Student: The target is RNA 2',3'-cyclic phosphodiesterase from Pseudomonas, or possibly one domain of it.

Its sequence is MLRLFFALPCPSGIAAQIDAWRQDQHFAGRPVPTANLHVTLAFLGQVPESRLQQLQRVPPRLALADLAFDLHLDRLDCWPEGLLHLAPSQPPQALLKLASALQQQLQLDGLSLEPRPYRPHLTLAHDSRPAELRTPPSFAWHVDQLHLYQSAGGQYLSLQRWPLGQP

The starting 63-residue minibinder is MIEERKIEKLDYRNDNRGYIYRIYIYEVRDDDDDGLYLKIYLMEFDDDDDDFVNLLDSYLIKI

Predicted complex (target, then binder):
């Protein structure tokens, strides 16, 4: 069994900027390690290793050439149990199309549950609480890859990546 | 809305893959209109909450 998910990595330079900014806010809770900052596209949970090749064939079936985008994380929020996160106030249409297309193909292949609402976000900390900001967040980058990650031992290992957008 | 107080947490499993569904109910005071509200969240968790949390739905009800 492998613990798997599809996600967009946060570039290391942007992740360092997020880390510096969140330290200045003095947020409560347990921060997500800077190396683990990401935006999930589809969480798969525990998957038999025999299904890995089937999963790896999913992204090439999507029209990825049209699905690069610029992401701007500019809103802070906190969900129950202190899940402190950044989110785009205006999610890019290409992001929503990518997540929807990926979820739909995974469902058709018997690899995922029925569709869920997709709420793009980057988790900053667990066991936190709602906070007033000293400085508003504003973190932006061009998204041109998606990855298949394995979660193991508190670390995310990229098993494979696929380009988004035109080469 | 400035002050939130959790008043209820209900857990159940409704998924063959071991996902946990939780309902959270908060009492929320809005100091702009002096109104009192219930905020209700339906959340979905994996067995290891650190890797997956999703908001399925939320409601705000004036009381």

What is the site like?

Tutor: It combines target strands and loops, with aromatic side chains such as Phe43 and Trp79, several arginines and the acidic Glu81. All structures and outcomes here are computed, and none has been checked by experiment. Each step makes swaps in the binder and is compared with the parent sequence, the best design so far.

Student: First come aspartate 15 to lysine, aspartate 50 to glutamate and valine 53 to proline. Asp15 has no steady contact, Asp50 pairs with target Arg30 and rests on His126, and Val53 meets target Leu83.

Tutor: The calculation disfavors this. Pro53 still reaches Leu83, but Glu50 loses the salt bridge and only grazes His126. The longer acid may fit poorly, or proline may disturb its strand.

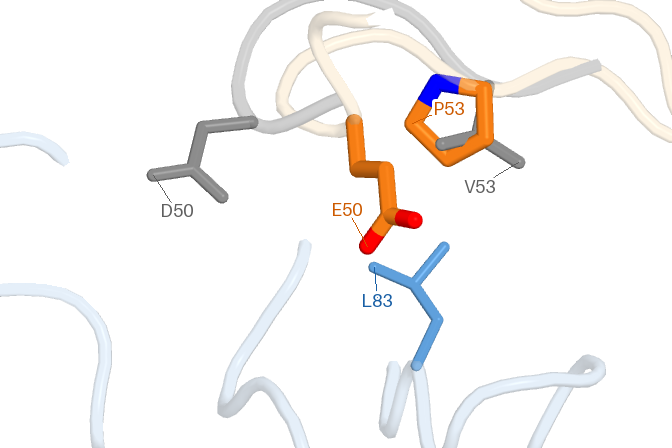
Aspartate 50 to glutamate and valine 53 to proline, overlaid near Leu83, with old side chains gray, new ones orange and target residues blue. Dashes in these pictures mark polar contacts in a single prediction; the discussion ignores those that don't recur across predictions.

Student: What about tyrosine 19 to isoleucine and glutamate 44 to glutamine? Tyr19 lies against target Phe43, and Glu44 forms a salt bridge with target Arg116.

Tutor: That pair is disfavored too. Ile19 touches target Phe43, Gly45 and Leu113, while neutral Gln44 gives up the bridge. Binder Asp51 also loses its pairing with target Arg3, so the cost may be spread around.

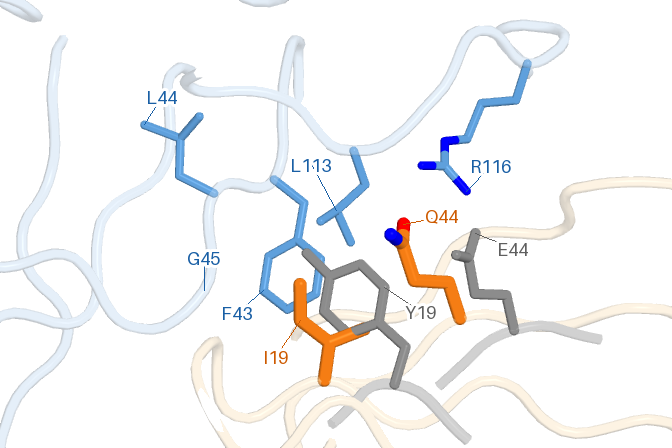
Tyrosine 19 to isoleucine and glutamate 44 to glutamine, with target Phe43, Leu113 and Arg116.

Student: Next, tyrosine 41 to glutamate and aspartate 46 to leucine. Tyr41 covers target Pro80, while Asp46 pairs with target Arg3 and touches Phe43.

Tutor: The calculation strongly disfavors them and finds no reliable placement for the binder. Losing either the ring against proline or the charge facing arginine could be responsible.

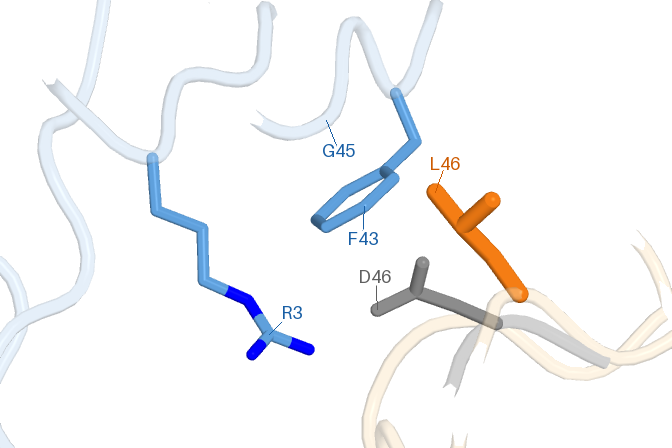
Aspartate 46 to leucine, with target Arg3, Phe43 and Gly45.

Student: And lysine 9 to aspartate with arginine 17 to tyrosine? Lys9 pairs with target Glu81. Arg17 hydrogen-bonds to the backbone of target Leu111 and touches Leu113.

Tutor: They are heavily disfavored, and the binding mode becomes uncertain. Asp9 might repel Glu81, and tyrosine may not reproduce arginine's backbone bond.

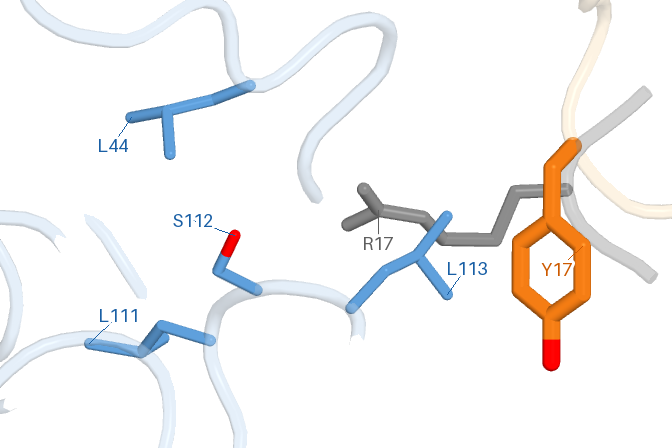
Arginine 17 to tyrosine, overlaid on the parent pose near target Leu111 and Leu113.

Student: Now leucine 10 to phenylalanine, aspartate 47 to glutamate and phenylalanine 52 to glutamine. Only Phe52 has a steady contact, with target Phe43.

Tutor: This step is favored and becomes the parent sequence. Gln52 keeps Phe43, adds target Phe5, and hydrogen-bonds to His38, Thr40 and Tyr156. Its amide probably satisfies polar groups that a phenyl ring cannot. Phe10 and Glu47 make no steady contact, but could contribute indirectly.

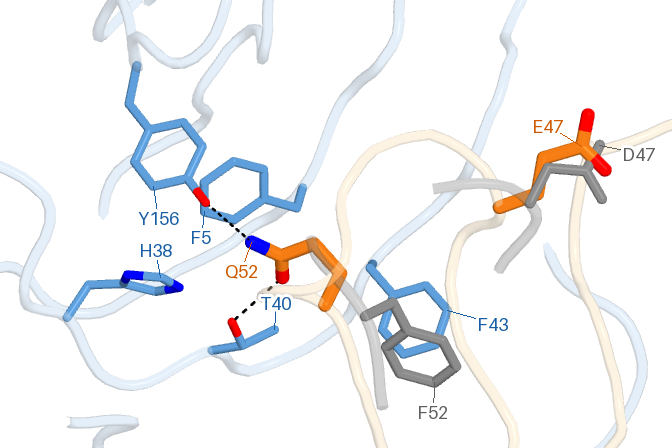
Phenylalanine 52 to glutamine and aspartate 47 to glutamate, with target Phe5, His38, Thr40, Phe43 and Tyr156.

Student: Then tyrosine 26 to arginine, glutamate 44 to leucine and aspartate 46 to threonine. Tyr26 rests on target Pro80. The acids touch target Phe43 and pair with Arg116 and Arg3, respectively.

Tutor: The calculation disfavors these by a wide margin, leaving no trustworthy pose. Removing both acids beside target arginines is a plausible cause, though the lost ring may matter too.

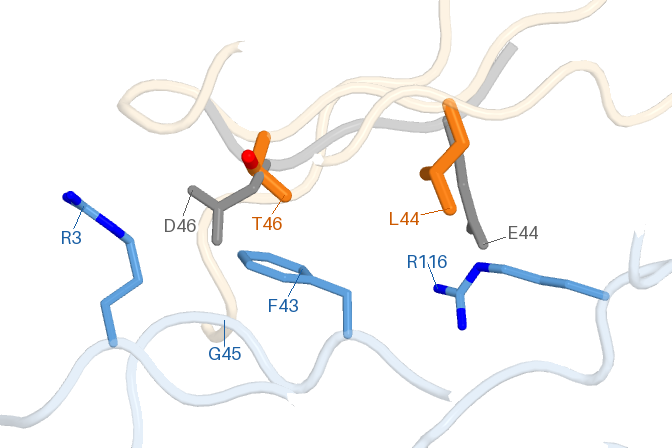
Aspartate 46 to threonine and glutamate 44 to leucine, with target Arg3, Phe43 and Arg116.

Student: How about asparagine 16 to glutamate and aspartate 51 to asparagine? Asn16 brushes target Gln46, and Asp51 hydrogen-bonds to target His126 and Tyr156.

Tutor: They are favored, and both carry forward. Glu16 remains peripheral, Asn51 keeps the same partners, and binder Asp50 gains a hydrogen bond to His126. Less charge in this crowded acidic loop may help, but bonds are lost elsewhere and the contacts don't settle it.

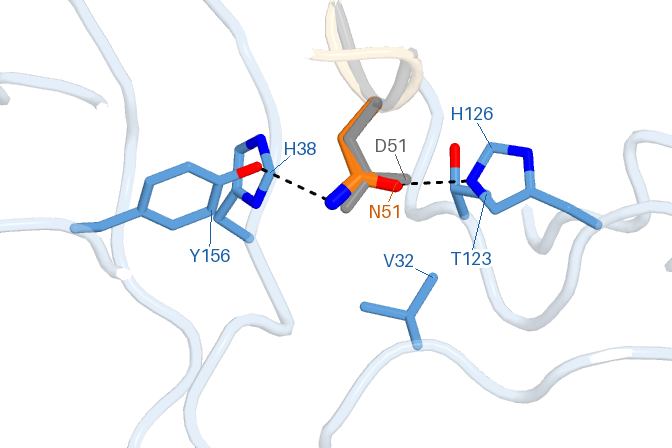
Aspartate 51 to asparagine, with target His126 and Tyr156.

Student: Next are lysine 6 to isoleucine and glutamate 44 to histidine. Lys6 pairs with target Glu81, while Glu44 pairs with target Arg116 and touches Phe43.

Tutor: The calculation has no real preference, so the parent sequence stays. Ile6 has no steady partner, and His44 keeps only Phe43. Apparently neither salt bridge is essential.

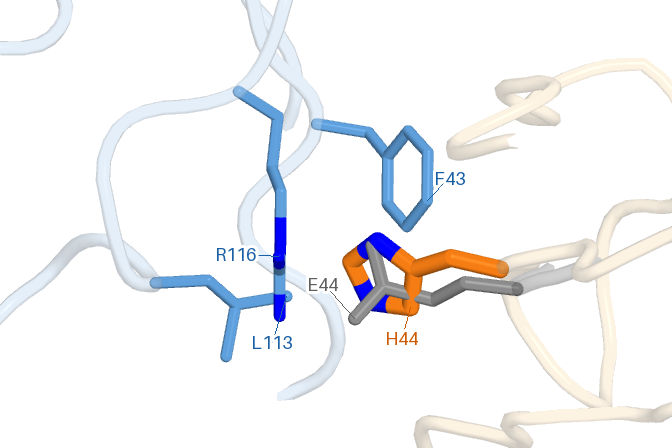
Glutamate 44 to histidine, with target Phe43, Leu113 and Arg116.

Student: What of aspartate 50 to asparagine and asparagine 51 to aspartate? Asp50 engages target Arg30 and His126, and Asn51 bonds to target His126 and Tyr156.

Tutor: That exchange is strongly disfavored. Asp51 keeps those hydrogen bonds, but Asn50 merely rests on His126, without the Arg30 bridge. Net charge is unchanged, so its placement seems to matter.

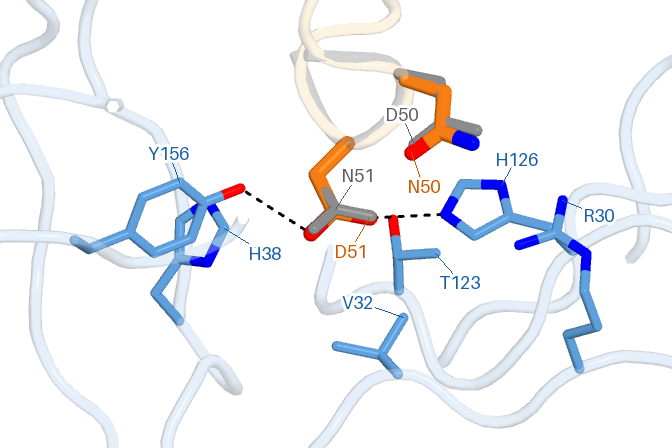
Aspartate 50 to asparagine and asparagine 51 to aspartate, with target Arg30, His126 and Tyr156.

Student: Now glutamate 16 to aspartate, tyrosine 21 to arginine and glutamate 44 to aspartate. Glu16 skims target Met1 and Gln46. Tyr21 hydrogen-bonds to target Arg116, and Glu44 pairs with it while touching Phe43.

Tutor: This comes out about level and is not kept. Asp16's backbone bonds to Gln46, and Asp44 retains the bridge. Arg21 pairs with target Glu114 but sits near the like-charged Arg116, so gains and costs may cancel.

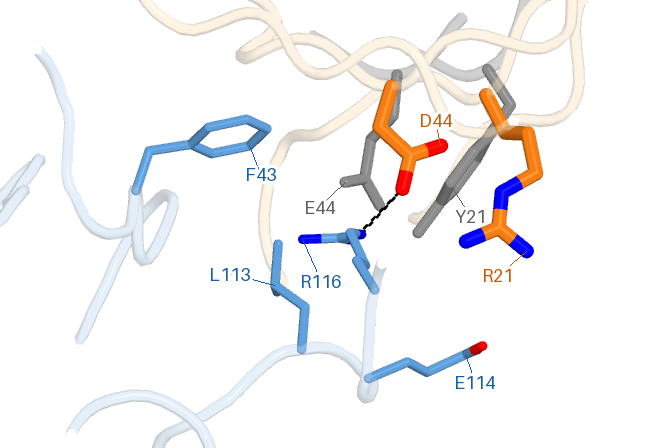
Glutamate 44 to aspartate and tyrosine 21 to arginine, with target Glu114 and Arg116.

Student: Then tyrosine 19 to phenylalanine, aspartate 49 to glutamate and leucine 56 to phenylalanine. Tyr19 now lies along target Phe43, Leu44 and Gly45, bonding to the backbone there. Asp49 hydrogen-bonds to target Ser151 and Tyr156, and Leu56 touches target Arg116.

Tutor: Modest as they look, these swaps are sharply disfavored, with no dependable pose. Phe19 lacks the hydroxyl that presumably makes those bonds, and the larger Glu49 or Phe56 may fit badly.

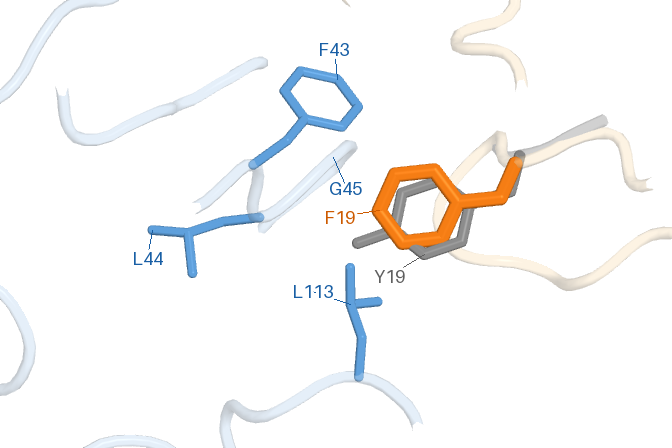
Tyrosine 19 to phenylalanine, with target Phe43, Leu44 and Gly45.

Student: And arginine 22 to phenylalanine with tyrosine 24 to valine? Arg22 pairs with target Glu81, while Tyr24 hydrogen-bonds to it and packs against it and Pro80.

Tutor: The calculation strongly disfavors them and cannot place the binder confidently. Neither replacement offers Glu81 a polar partner, and valine may be too short to cover Pro80.

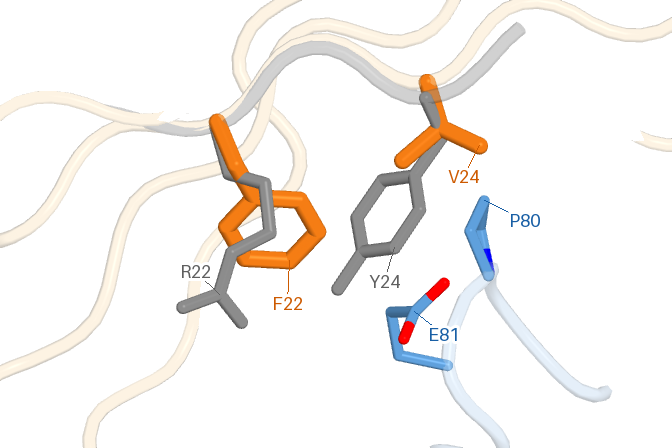
Tyrosine 24 to valine and arginine 22 to phenylalanine, with target Pro80 and Glu81.

Student: Next, tyrosine 19 to tryptophan, aspartate 46 to tyrosine and leucine 55 to methionine. Tyr19 holds the target backbone at Phe43 and Leu44, and Asp46 pairs with target Arg3. Leu55 touches target Trp79 and Arg119, bonding to the latter through its own backbone.

Tutor: These are disfavored by a large margin. Met55 preserves leucine's contacts, but Trp19 only touches Phe43, and Tyr46 meets Phe43 and Gly45 without the salt bridge. Extra bulk seems a poor substitute for those polar links.

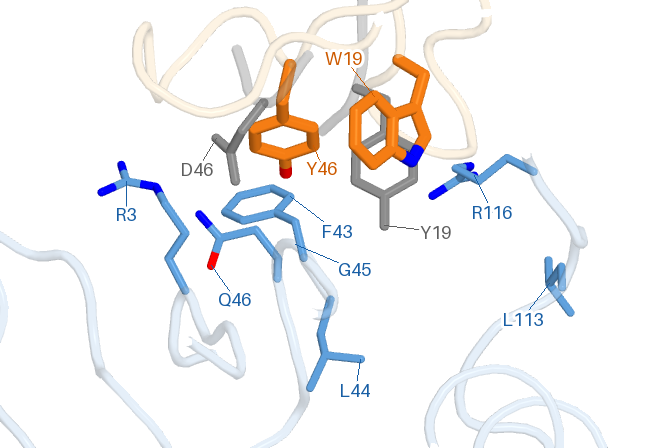
Tyrosine 19 to tryptophan and aspartate 46 to tyrosine, with target Arg3, Phe43, Leu44 and Gly45.

Student: What about tyrosine 19 to arginine, arginine 22 to valine and leucine 55 to tryptophan? Their target partners include Phe43, Glu81 and Trp79, respectively.

Tutor: No convincing pose emerges, and the step is heavily disfavored. Separate parts of the interface change together, so any of the swaps could be responsible.

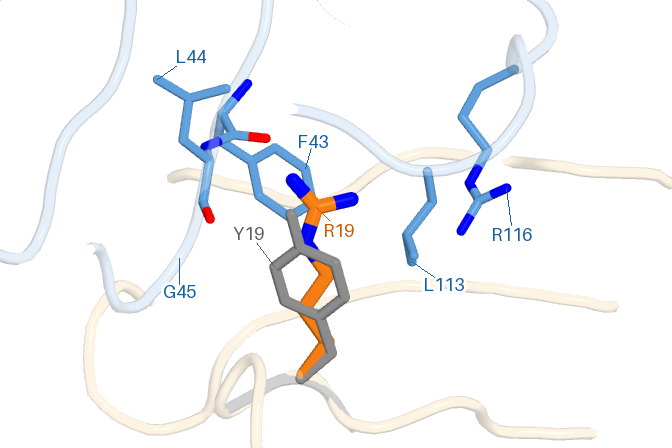
Tyrosine 19 to arginine, overlaid on the parent pose near target Phe43, Leu44 and Arg116.

Student: Now glutamate 16 to arginine and tyrosine 24 to leucine. Glu16 hardly reaches target Met1 and Gln46, while Tyr24 covers target Pro80 and bonds to Glu81.

Tutor: They are neither favored nor disfavored, and the parent sequence stands. Arg16 stays marginal, and Leu24 packs against Pro80 and Glu81 without the hydrogen bond. That suggests packing matters more here than the hydroxyl.

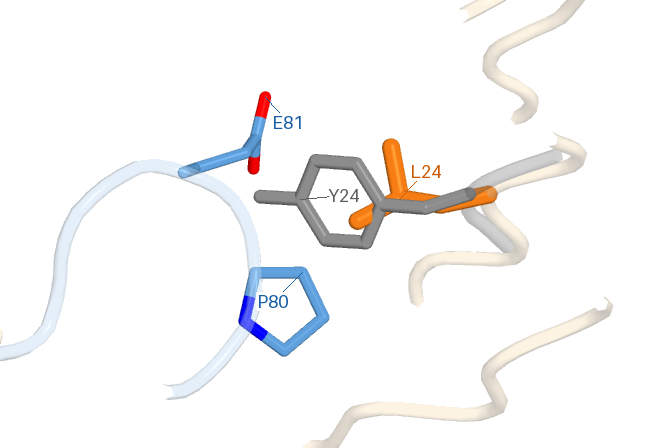
Tyrosine 24 to leucine, with target Pro80 and Glu81.

Student: Then tyrosine 41 to tryptophan and aspartate 48 to glycine. Tyr41 sits on target Pro80, and Asp48 pairs with target Arg3.

Tutor: The calculation favors this pair, making it the parent sequence. Trp41 spans target Trp79 as well as Pro80, while Gly48 gives up the bridge. The broader ring probably helps, though glycine might also relax the loop.

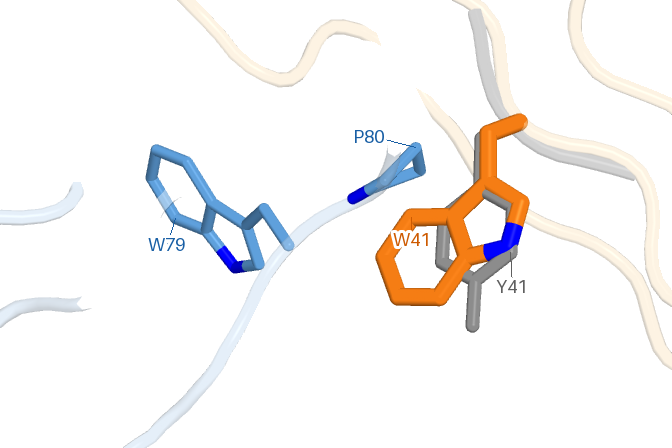
Tyrosine 41 to tryptophan, with target Trp79 and Pro80.

Student: How do tyrosine 24 to methionine and aspartate 49 to tryptophan fare? Tyr24 meets target Pro80 and Glu81, and Asp49 bonds to target Ser151 and Tyr156.

Tutor: They are strongly disfavored, with the pose left unresolved. Since leucine is tolerated at position 24, suspicion falls more on bulky Trp49 in a polar spot.

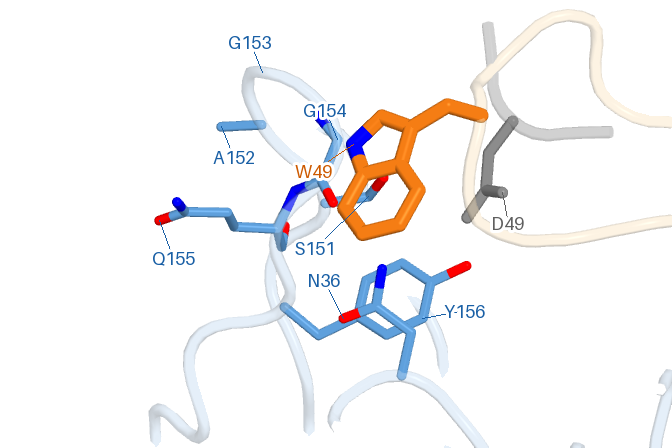
Aspartate 49 to tryptophan, overlaid on the parent pose near target Ser151 and Tyr156.

Student: And leucine 55 to arginine with leucine 56 to alanine? Leu55 contacts target Trp79 and Arg119, and Leu56 touches target Arg116.

Tutor: The calculation disfavors them greatly. Arg55 lies against Arg116, while Ala56 takes over Trp79 and the backbone bond to Arg119. The strand appears to slip, leaving a smaller group on Trp79 and like charges together.

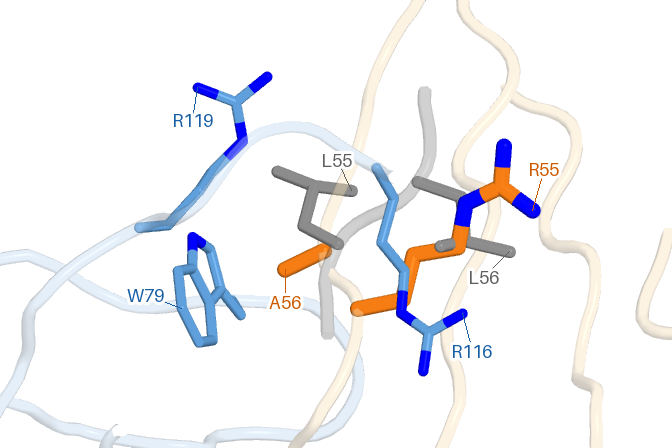
Leucine 55 to arginine and leucine 56 to alanine, with target Trp79, Arg116 and Arg119.

Student: Which design is best overall?

Tutor: The one carrying Phe10, Glu16, Trp41, Glu47, Gly48, Asn51 and Gln52. The calculation strongly favors it over the start, and its predicted interface is confident.

Its sequence is MIEERKIEKFDYRNDERGYIYRIYIYEVRDDDDDGLYLKIWLMEFDEGDDNQVNLLDSYLIKI

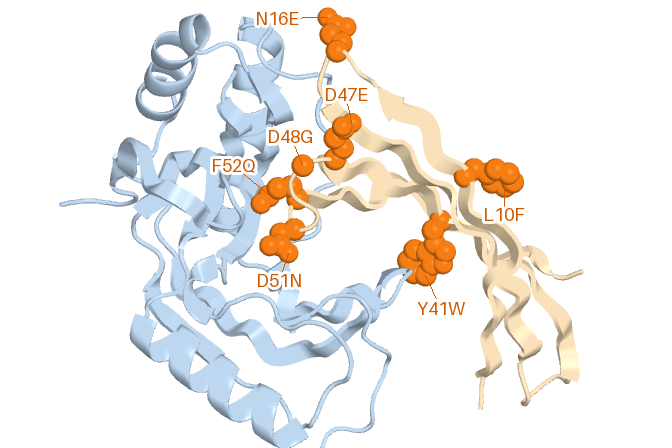
The final complex, with the target pale blue, the binder pale orange and side chains that differ from the start as orange spheres.

Student: So what does this target want from a binder?

Tutor: The predictions favor nonpolar cover for target Trp79 and Pro80, supplied by binder Trp41, Met43, Leu55 and the tyrosines at 24 and 26. They favor binder Tyr19 along the target's Phe43 strand, Gln52 reaching target His38 and Thr40, and neutral Asn51 beside target His126. Short acids suit binder positions 46, 49 and 50, facing target Arg3, Ser151 and Arg30, respectively. Binder Lys9 and Arg22 complement target Glu81.

Binder positions 6, 16 and 44 look more forgiving. The predictions argue against replacing Tyr19, removing or enlarging those short acids, stripping Lys9 or Arg22, or putting a charge at 55. Because swaps always come in groups, each of these preferences remains an inference.